# Designing a minibinder against a YjeF C-terminal domain

The target is a YjeF C-terminal domain-containing protein from Verrucomicrobiota, possibly one domain of it: MLRRCKGKRLLTPHPGEMKRLFRDEQQSRGKTATKFCDRFPVTLLLKGSRTIIAERGRLLSYNTTGSPGMATGGMGDVLTGVCAALLGQGLSPYDAARVGAWLCGRAAEIAIFNGNQSERSLLPRDVLHHLGDAFKEL

The starting design is a 79-residue minibinder: MDFSKFLGEVGRKLIRAGGELSPREVFEIMKRAARRYGVSKEDVIMFVEFNLMVVRKMELSSEAENFVKDLLERVENSN

A model of the two together, with the target as the first chain:
Amino acid sequence: MLRRCKGKRLLTPHPGEMKRLFRDEQQSRGKTATKFCDRFPVTLLLKGSRTIIAERGRLLSYNTTGSPGMATGGMGDVLTGVCAALLGQGLSPYDAARVGAWLCGRAAEIAIFNGNQSERSLLPRDVLHHLGDAFKEL
Amino acid sequence: MDFSKFLGEVGRKLIRAGGELSPREVFEIMKRAARRYGVSKEDVIMFVEFNLMVVRKMELSSEAENFVKDLLERVENSN
């Protein structure tokens, strides 16, 4: 799970992995992410209903795009793959996480509101098909 | 076909490697994952083309662009 990229690591745990890495059930997700990054010199992408991107010394970044339809199996893997590709393109872990989360969320919105999908029918492939459309809006 | 598992496996392997993979090595990872999860060549091409668009629009290095172009060519020429 820990990853090195140009001297920094990006960590993208799903909720179960996060609990095993850092149990902090009494705090908000934002406070948990901050405490984690105070201890570990990584960029954390904390998956959830609103993805949080955290890194020591930076304000928390909350992703604003997406749809409840993304709470389907496999969407976390899509997010990981998109972020990995952005890292390979030379983006910092922090920027790769922020841009990747935004793109996946926006692609889902486009698939539902401008495409032939609903929140119930949304599949990971639909997000892929609309990544380019989402990117054009940046 | 399970495109999400394909992306997850490829993504985790690329992250684990820390940016030390060649276009050929990335291609082989993608090829094996596509075979394992039944992902079509066309879907792999679409994802790599998205990466090329990002490299160009964000004005990343010519080395990054050449890397993704090499990768795209390998995928396009694969069976």

The target site is mostly helical, taking in residues from Asp77 to Gln89, Leu103, and residues from Pro124 to Lys136. A strand contributes Leu10, and loops add Thr12, Gly74, Leu91 and Leu138.

All structures and binding outcomes here are computed, not measured. Each trial mutates the binder that is the current lead, meaning the best so far. At first this is the starting design, which the model cannot place confidently on the target.

## Trial 1

Problem: What does S4N do in the binder's first helix, where Ser4 has no reliable contacts?

Solution: The variant scores below the current lead. It also lacks a dependable pose, so contacts cannot explain the drop.

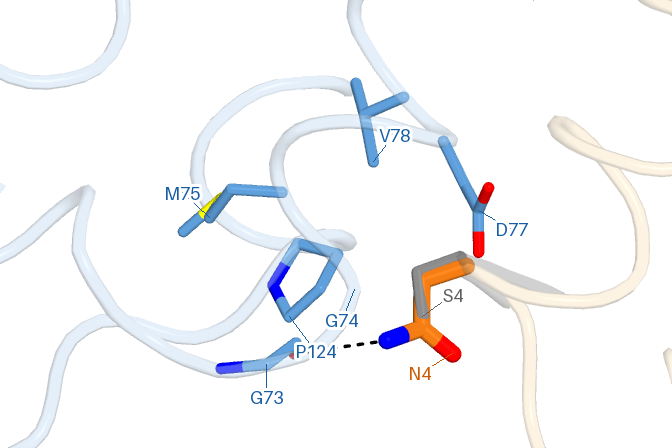
S4N near target Gly74, Asp77 and Pro124, with the old side chain gray, the new one orange and target residues blue. The close-ups each come from a single predicted structure, whose polar contacts are dashed; only those that persist from model to model count as bonds in the text.

## Trial 2

Problem: Binder Asp43, in the third helix, has no established partner. Does D43E matter?

Solution: Predicted affinity is about unchanged. The longer side chain keeps the charge, and the placement stays uncertain.

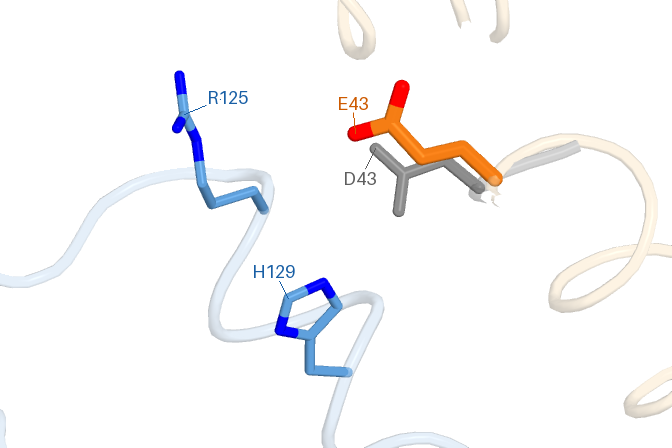
D43E near target Arg125 and His129.

## Trial 3

Problem: Binder Ile15, in the first helix, also lacks defined contacts. What follows from I15L?

Solution: This mutation is expected to enhance affinity greatly, and the variant becomes the current lead. A confident pose appears, with Leu15 against target Leu10 and Ala84. Leucine branches farther from the backbone than isoleucine and favors helices more, which may suit this hydrophobic patch.

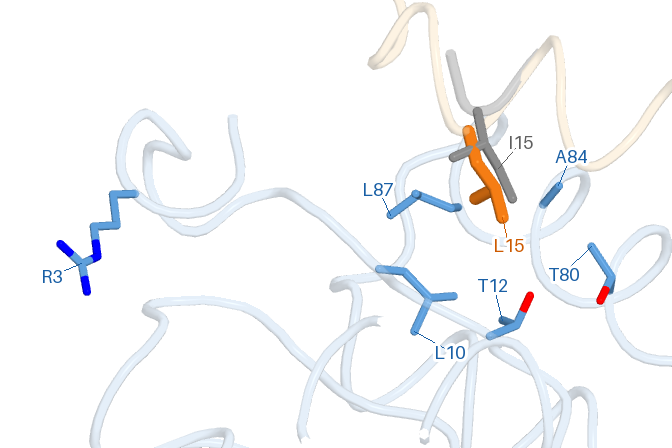
I15L near target Leu10, Thr12, Ala84 and Leu87.

## Trial 4

Problem: Binder Leu15 touches target Leu10 and Ala84, Val54 in the third helix meets target Leu86 and Phe135, and loop residue Leu60 meets target Gln89 and Leu91. How do L15M, V54L and L60V fare together?

Solution: They score far below the current lead, and the pose becomes uncertain. All remain hydrophobic, so shape probably matters, though no single mutation can be blamed.

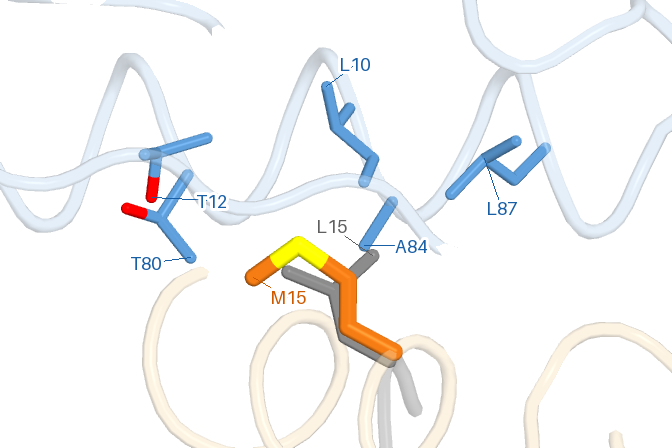
L15M near target Leu10, Thr12 and Ala84.

## Trial 5

Problem: Binder Ser4 rests on target Gly74 and Pro124. In the third helix, Phe47 contacts target Val82, Ala85, Leu128 and Leu131, while Asn51 hydrogen-bonds to target Gln89. What do S4K, F47H and N51Y do?

Solution: A large reduction in affinity is expected, and no reliable pose remains. Histidine may be too polar for Phe47's hydrophobic surroundings, or lysine and tyrosine too bulky for their places.

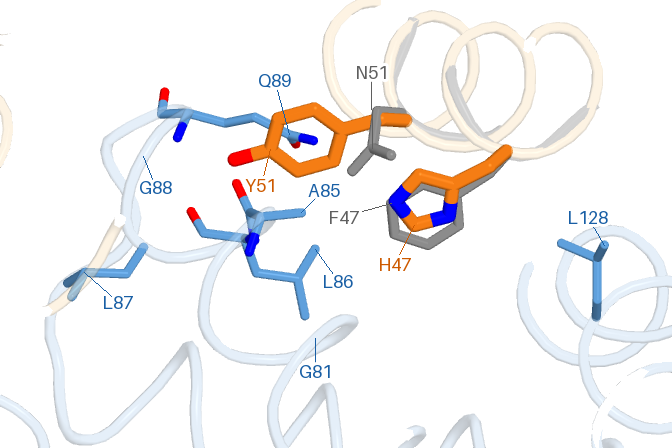
F47H and N51Y near target Ala85, Gln89 and Leu128, with the variant laid onto the earlier design's pose.

## Trial 6

Problem: Binder Ala64, in the fourth helix, grazes target Gln89. How does A64L compare?

Solution: It scores far below the current lead and cannot be placed confidently. Leucine may crowd the target or the binder's own helices.

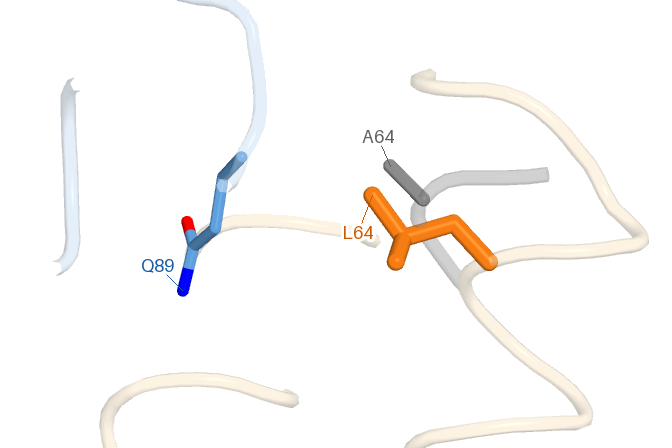
A64L near target Gln89.

## Trial 7

Problem: Binder Gly11, in the first helix, lightly touches target Thr80, Gly81 and Ala84. What is the effect of G11K?

Solution: Affinity is expected to fall sharply, and the pose is lost. Glycine probably lets the two helices approach more closely than a long, charged side chain allows.

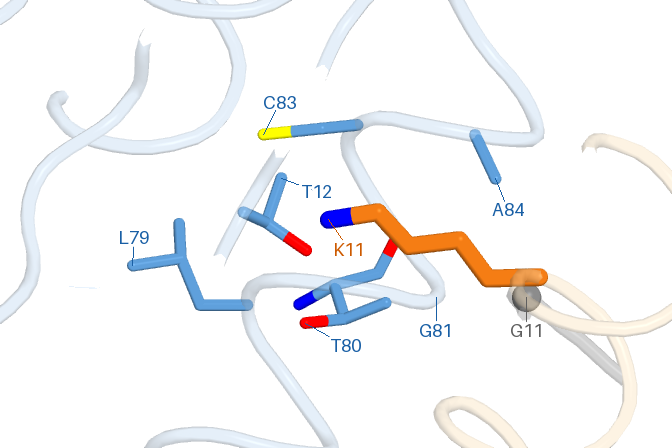
G11K near target Thr80, Gly81 and Ala84, with the variant laid onto the earlier design's pose.

## Trial 8

Problem: Binder Ser4 lies on target Gly74 and Pro124, Asn51 hydrogen-bonds to target Gln89, and loop residue Glu59 has no steady partner. What do S4A, N51L and E59K bring?

Solution: The trio is expected to enhance affinity and is carried into the current lead. Ala4 keeps serine's contacts, Leu51 trades the hydrogen bond for packing on target Ala85, and Lys59 stays unengaged. Binder Phe50 leaves target Gly132. Added hydrophobic packing or steadier helices may help, but the credit is shared.

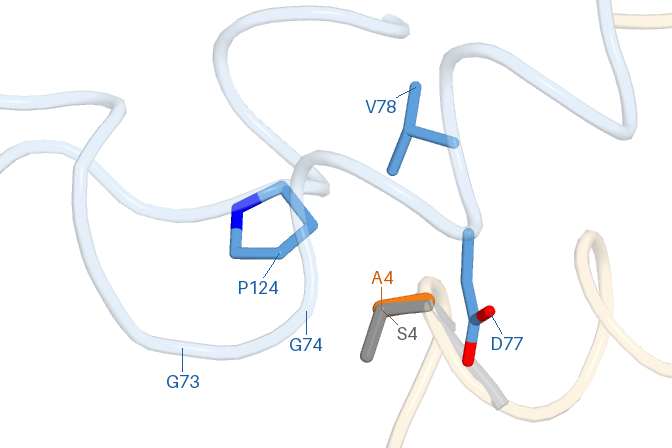
S4A near target Gly74 and Pro124.

## Trial 9

Problem: Binder Val54 sits against target Leu86 and Phe135. What does V54L do alone?

Solution: The variant scores far below the current lead, with no dependable pose. Valine seems to fit a space too tight for leucine. This mutation could be enough to explain trial 4.

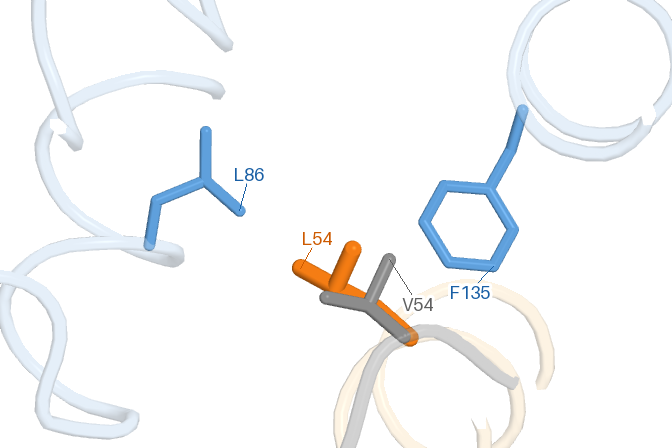
V54L near target Leu86 and Phe135.

## Trial 10

Problem: Binder Leu7, in the first helix, leans on target Val78 and Gly81. What comes of L7A?

Solution: The two designs score about level, so Leu7 stays. Ala7 only brushes target Asp77, Val78 and Gly81. New contacts may compensate: binder Phe3 reaches target Val78, and Asp43 hydrogen-bonds to target His129.

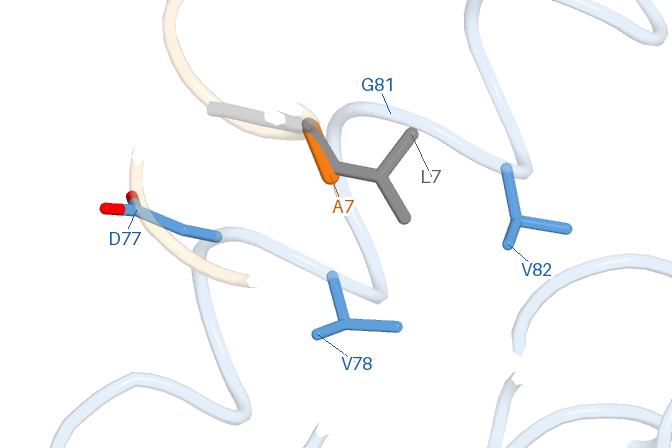
L7A near target Asp77, Val78 and Gly81.

## Trial 11

Problem: In the binder's third helix, Met46 touches target Leu128 and His129, Met53 covers target Gly132, Phe135 and Lys136, and Val54 meets target Leu86 and Phe135. How do M46N, M53L and V54W fare?

Solution: Together they are expected to reduce affinity greatly, leaving the placement uncertain. Tryptophan is a plausible cause where even leucine is not tolerated, though replacing the methionines may contribute.

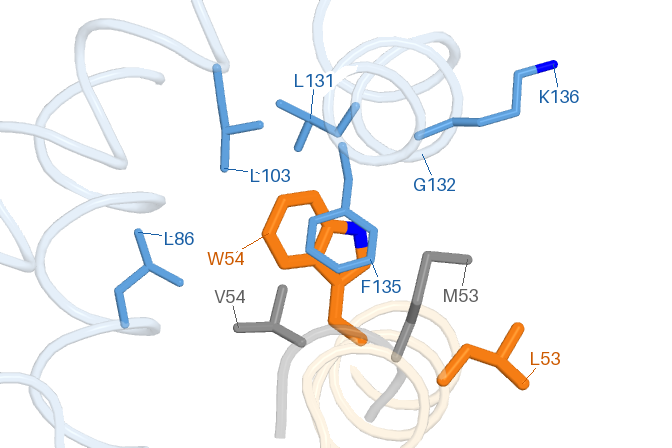
V54W and M53L near target Leu86, Gly132, Phe135 and Lys136.

## Trial 12

Problem: Binder Gly8, in the first helix, just reaches target Asp77. Does G8A matter?

Solution: It scores far below the current lead and loses the confident pose. Alanine usually stabilizes helices, but here its methyl group may disturb the close approach to the target.

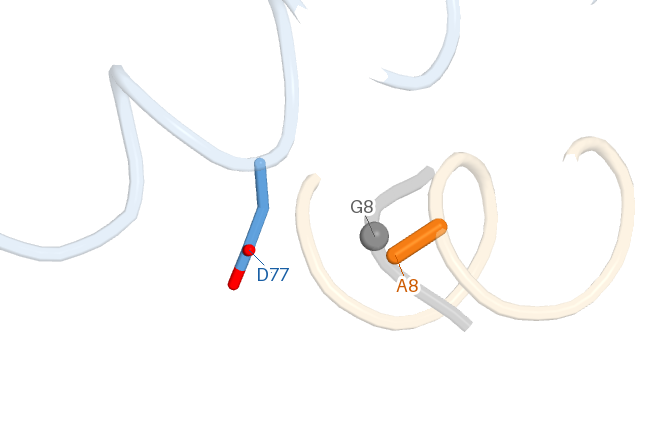
G8A near target Asp77.

## Trial 13

Problem: Binder Leu15 contacts target Leu10 and Ala84, Met46 contacts target Leu128 and His129, and Val54 contacts target Leu86 and Phe135. What do L15N, M46L and V54I do?

Solution: Much weaker binding is predicted, with no reliable pose. Polar asparagine probably suits Leu15's hydrophobic patch poorly, and isoleucine may crowd position 54, but their effects are not separated.

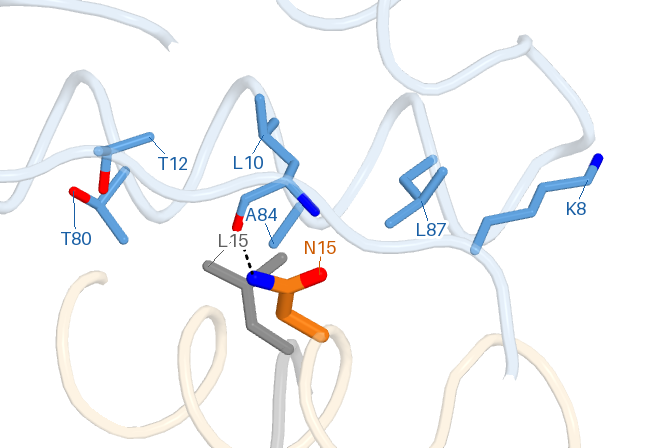
L15N near target Leu10, Thr12 and Ala84.

## Trial 14

Problem: Binder Leu14, in the first helix, rests on target Ala84. Met53 spans target Gly132, Phe135 and Lys136, and Phe67, in the fourth helix, grazes target Gln89. What follows from L14A, M53E and F67L?

Solution: The variant scores far below the current lead, although it keeps a pose. Ala14 scarcely reaches target Ala84, Glu53 retains only target Phe135, and Leu67 has no steady partner. Binder Phe50 regains target Gly132, but Leu7 loses target Gly81 and Val68 loses target Gln89. Thinner hydrophobic packing is the likely cost.

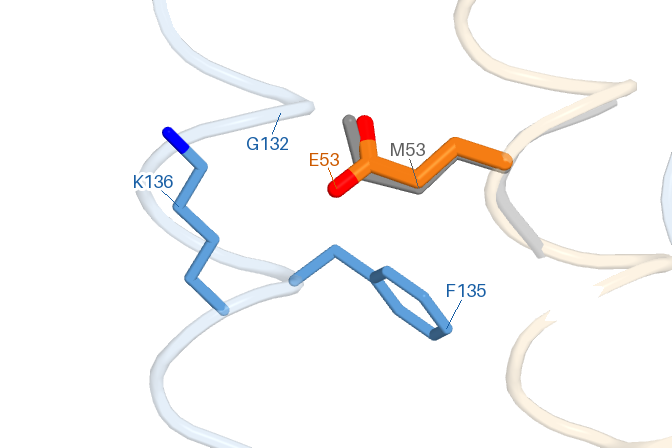
M53E near target Gly132, Phe135 and Lys136.

## Trial 15

Problem: Binder Phe3, early in the first helix, lies against target Arg125 and Leu128. How does F3V compare?

Solution: It is expected to enhance affinity and joins the current lead. Val3 keeps those partners and adds target Pro124, while binder Asp43 gains a hydrogen bond to target His129. The smaller side chain may seat the helix better, even though binder Leu7, Met46 and Phe50 lose contact with target Gly81, Leu128 and Phe135, respectively.

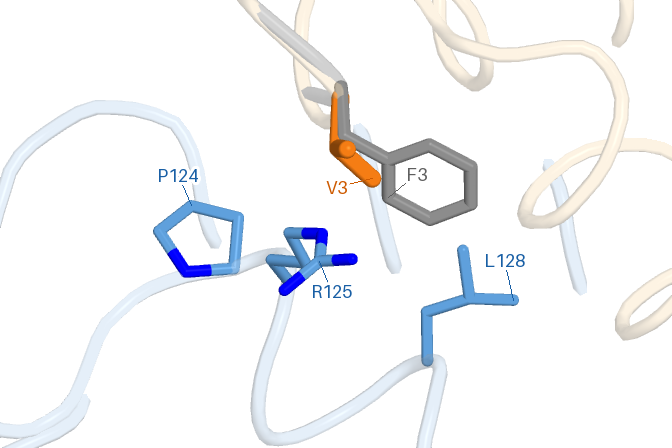
F3V near target Pro124, Arg125 and Leu128.

## Trial 16

Problem: Binder Arg12, in the first helix, forms a salt bridge with target Asp77. What does R12K change?

Solution: Predicted affinity hardly moves, and Arg12 is retained. Lys12 loses the salt bridge and only skims target Thr80, suggesting that this pairing adds little while the positive charge remains.

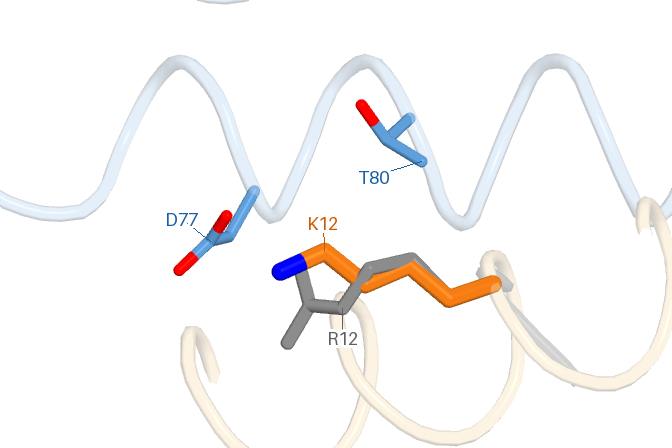
R12K near target Asp77 and Thr80.

## Trial 17

Problem: Binder Ala4 touches target Gly74 and Pro124, Gly8 grazes target Asp77, and Leu15 meets target Leu10 and Ala84. What do A4S, G8A and L15I do together?

Solution: They score far below the current lead, though a pose persists. Ser4 keeps alanine's partners, Ala8 presses on target Asp77, and Ile15 exchanges target Leu10 for Leu87 while keeping Ala84. Binder Arg12 loses its salt bridge, Leu14 leaves target Ala84, and Phe50 replaces Met58 on target Phe135. The first helix probably shifts, consistent with the earlier preferences for Gly8 and Leu15.

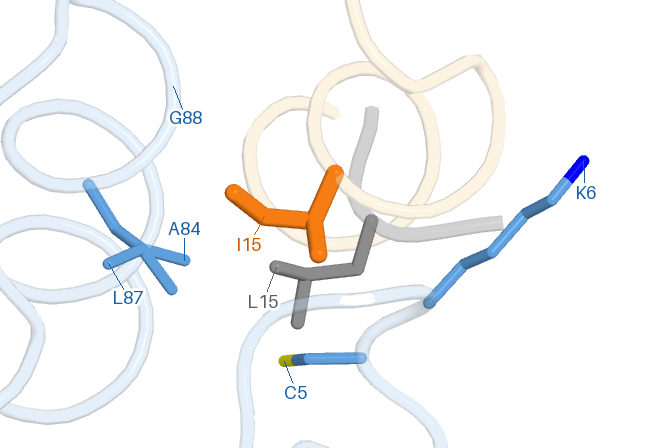
L15I near target Ala84 and Leu87, with the old binder laid onto the new pose.

## Trial 18

Problem: Binder Phe67 makes slight contact with target Gln89. What does F67L do alone?

Solution: No appreciable change in affinity is expected, and Phe67 stays. Leu67 has no steady partner, and binder Val55 leaves target Gln89. This points toward L14A, M53E or both as the cause of the drop in trial 14.

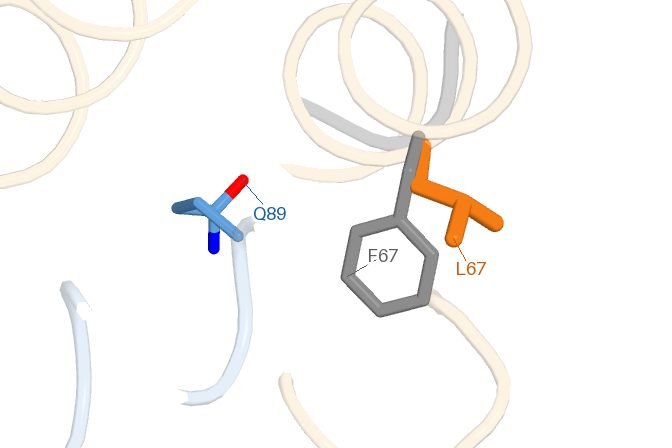
F67L near target Gln89.

## Trial 19

Problem: Binder Gly11 skims target Thr80, Gly81 and Ala84. How does G11D fare?

Solution: It is expected to reduce affinity greatly, and the pose becomes unreliable. Since both charges do badly here, lack of room or the cost of burying a charge is the likely reason.

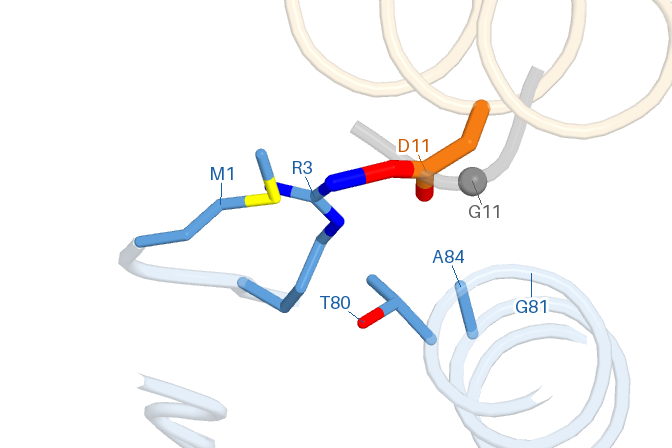
G11D near target Thr80, Gly81 and Ala84.

## The final design

The best design comes from trial 15 and carries F3V, S4A, I15L, N51L and E59K. It scores far above the start and has a confident predicted interface.

Its sequence is: MDVAKFLGEVGRKLLRAGGELSPREVFEIMKRAARRYGVSKEDVIMFVEFLLMVVRKMKLSSEAENFVKDLLERVENSN

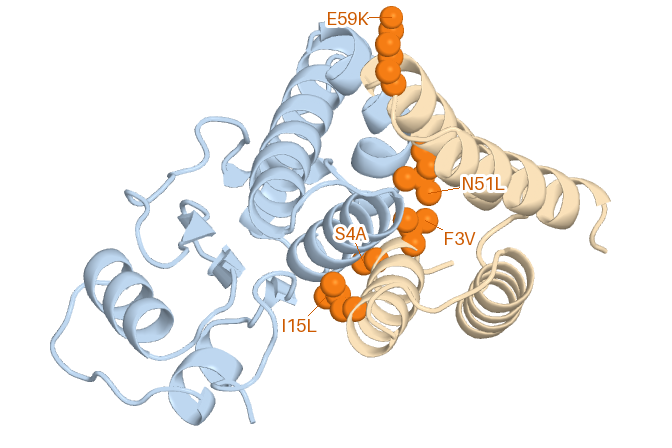
The whole final complex, with the target pale blue, the binder pale orange and side chains that differ from the start as orange spheres.

## What this target wants

The predictions favor a closely fitted, largely hydrophobic face built from the binder's first and third helices. On the first, they favor Leu15 against target Leu10 and Ala84, compact Val3 and a small residue at position 4 near target Pro124, and glycine at positions 8 and 11.

On the third, they favor Val54 against target Leu86 and Phe135. Binder Phe47, Leu51 and Met53 supply hydrophobic packing from target Val82 and Ala85 across to Phe135, though each is tested only alongside other mutations. Binder Asp43 adds polar contacts with target Arg125 and His129, whose value is not isolated.

Binder positions 7, 12 and 67 tolerate the substitutions tried. The predictions disfavor added bulk at positions 8, 54 and 64, either charge at 11, and isoleucine at 15. Even a change between similar hydrophobic side chains can decide whether the model finds a pose.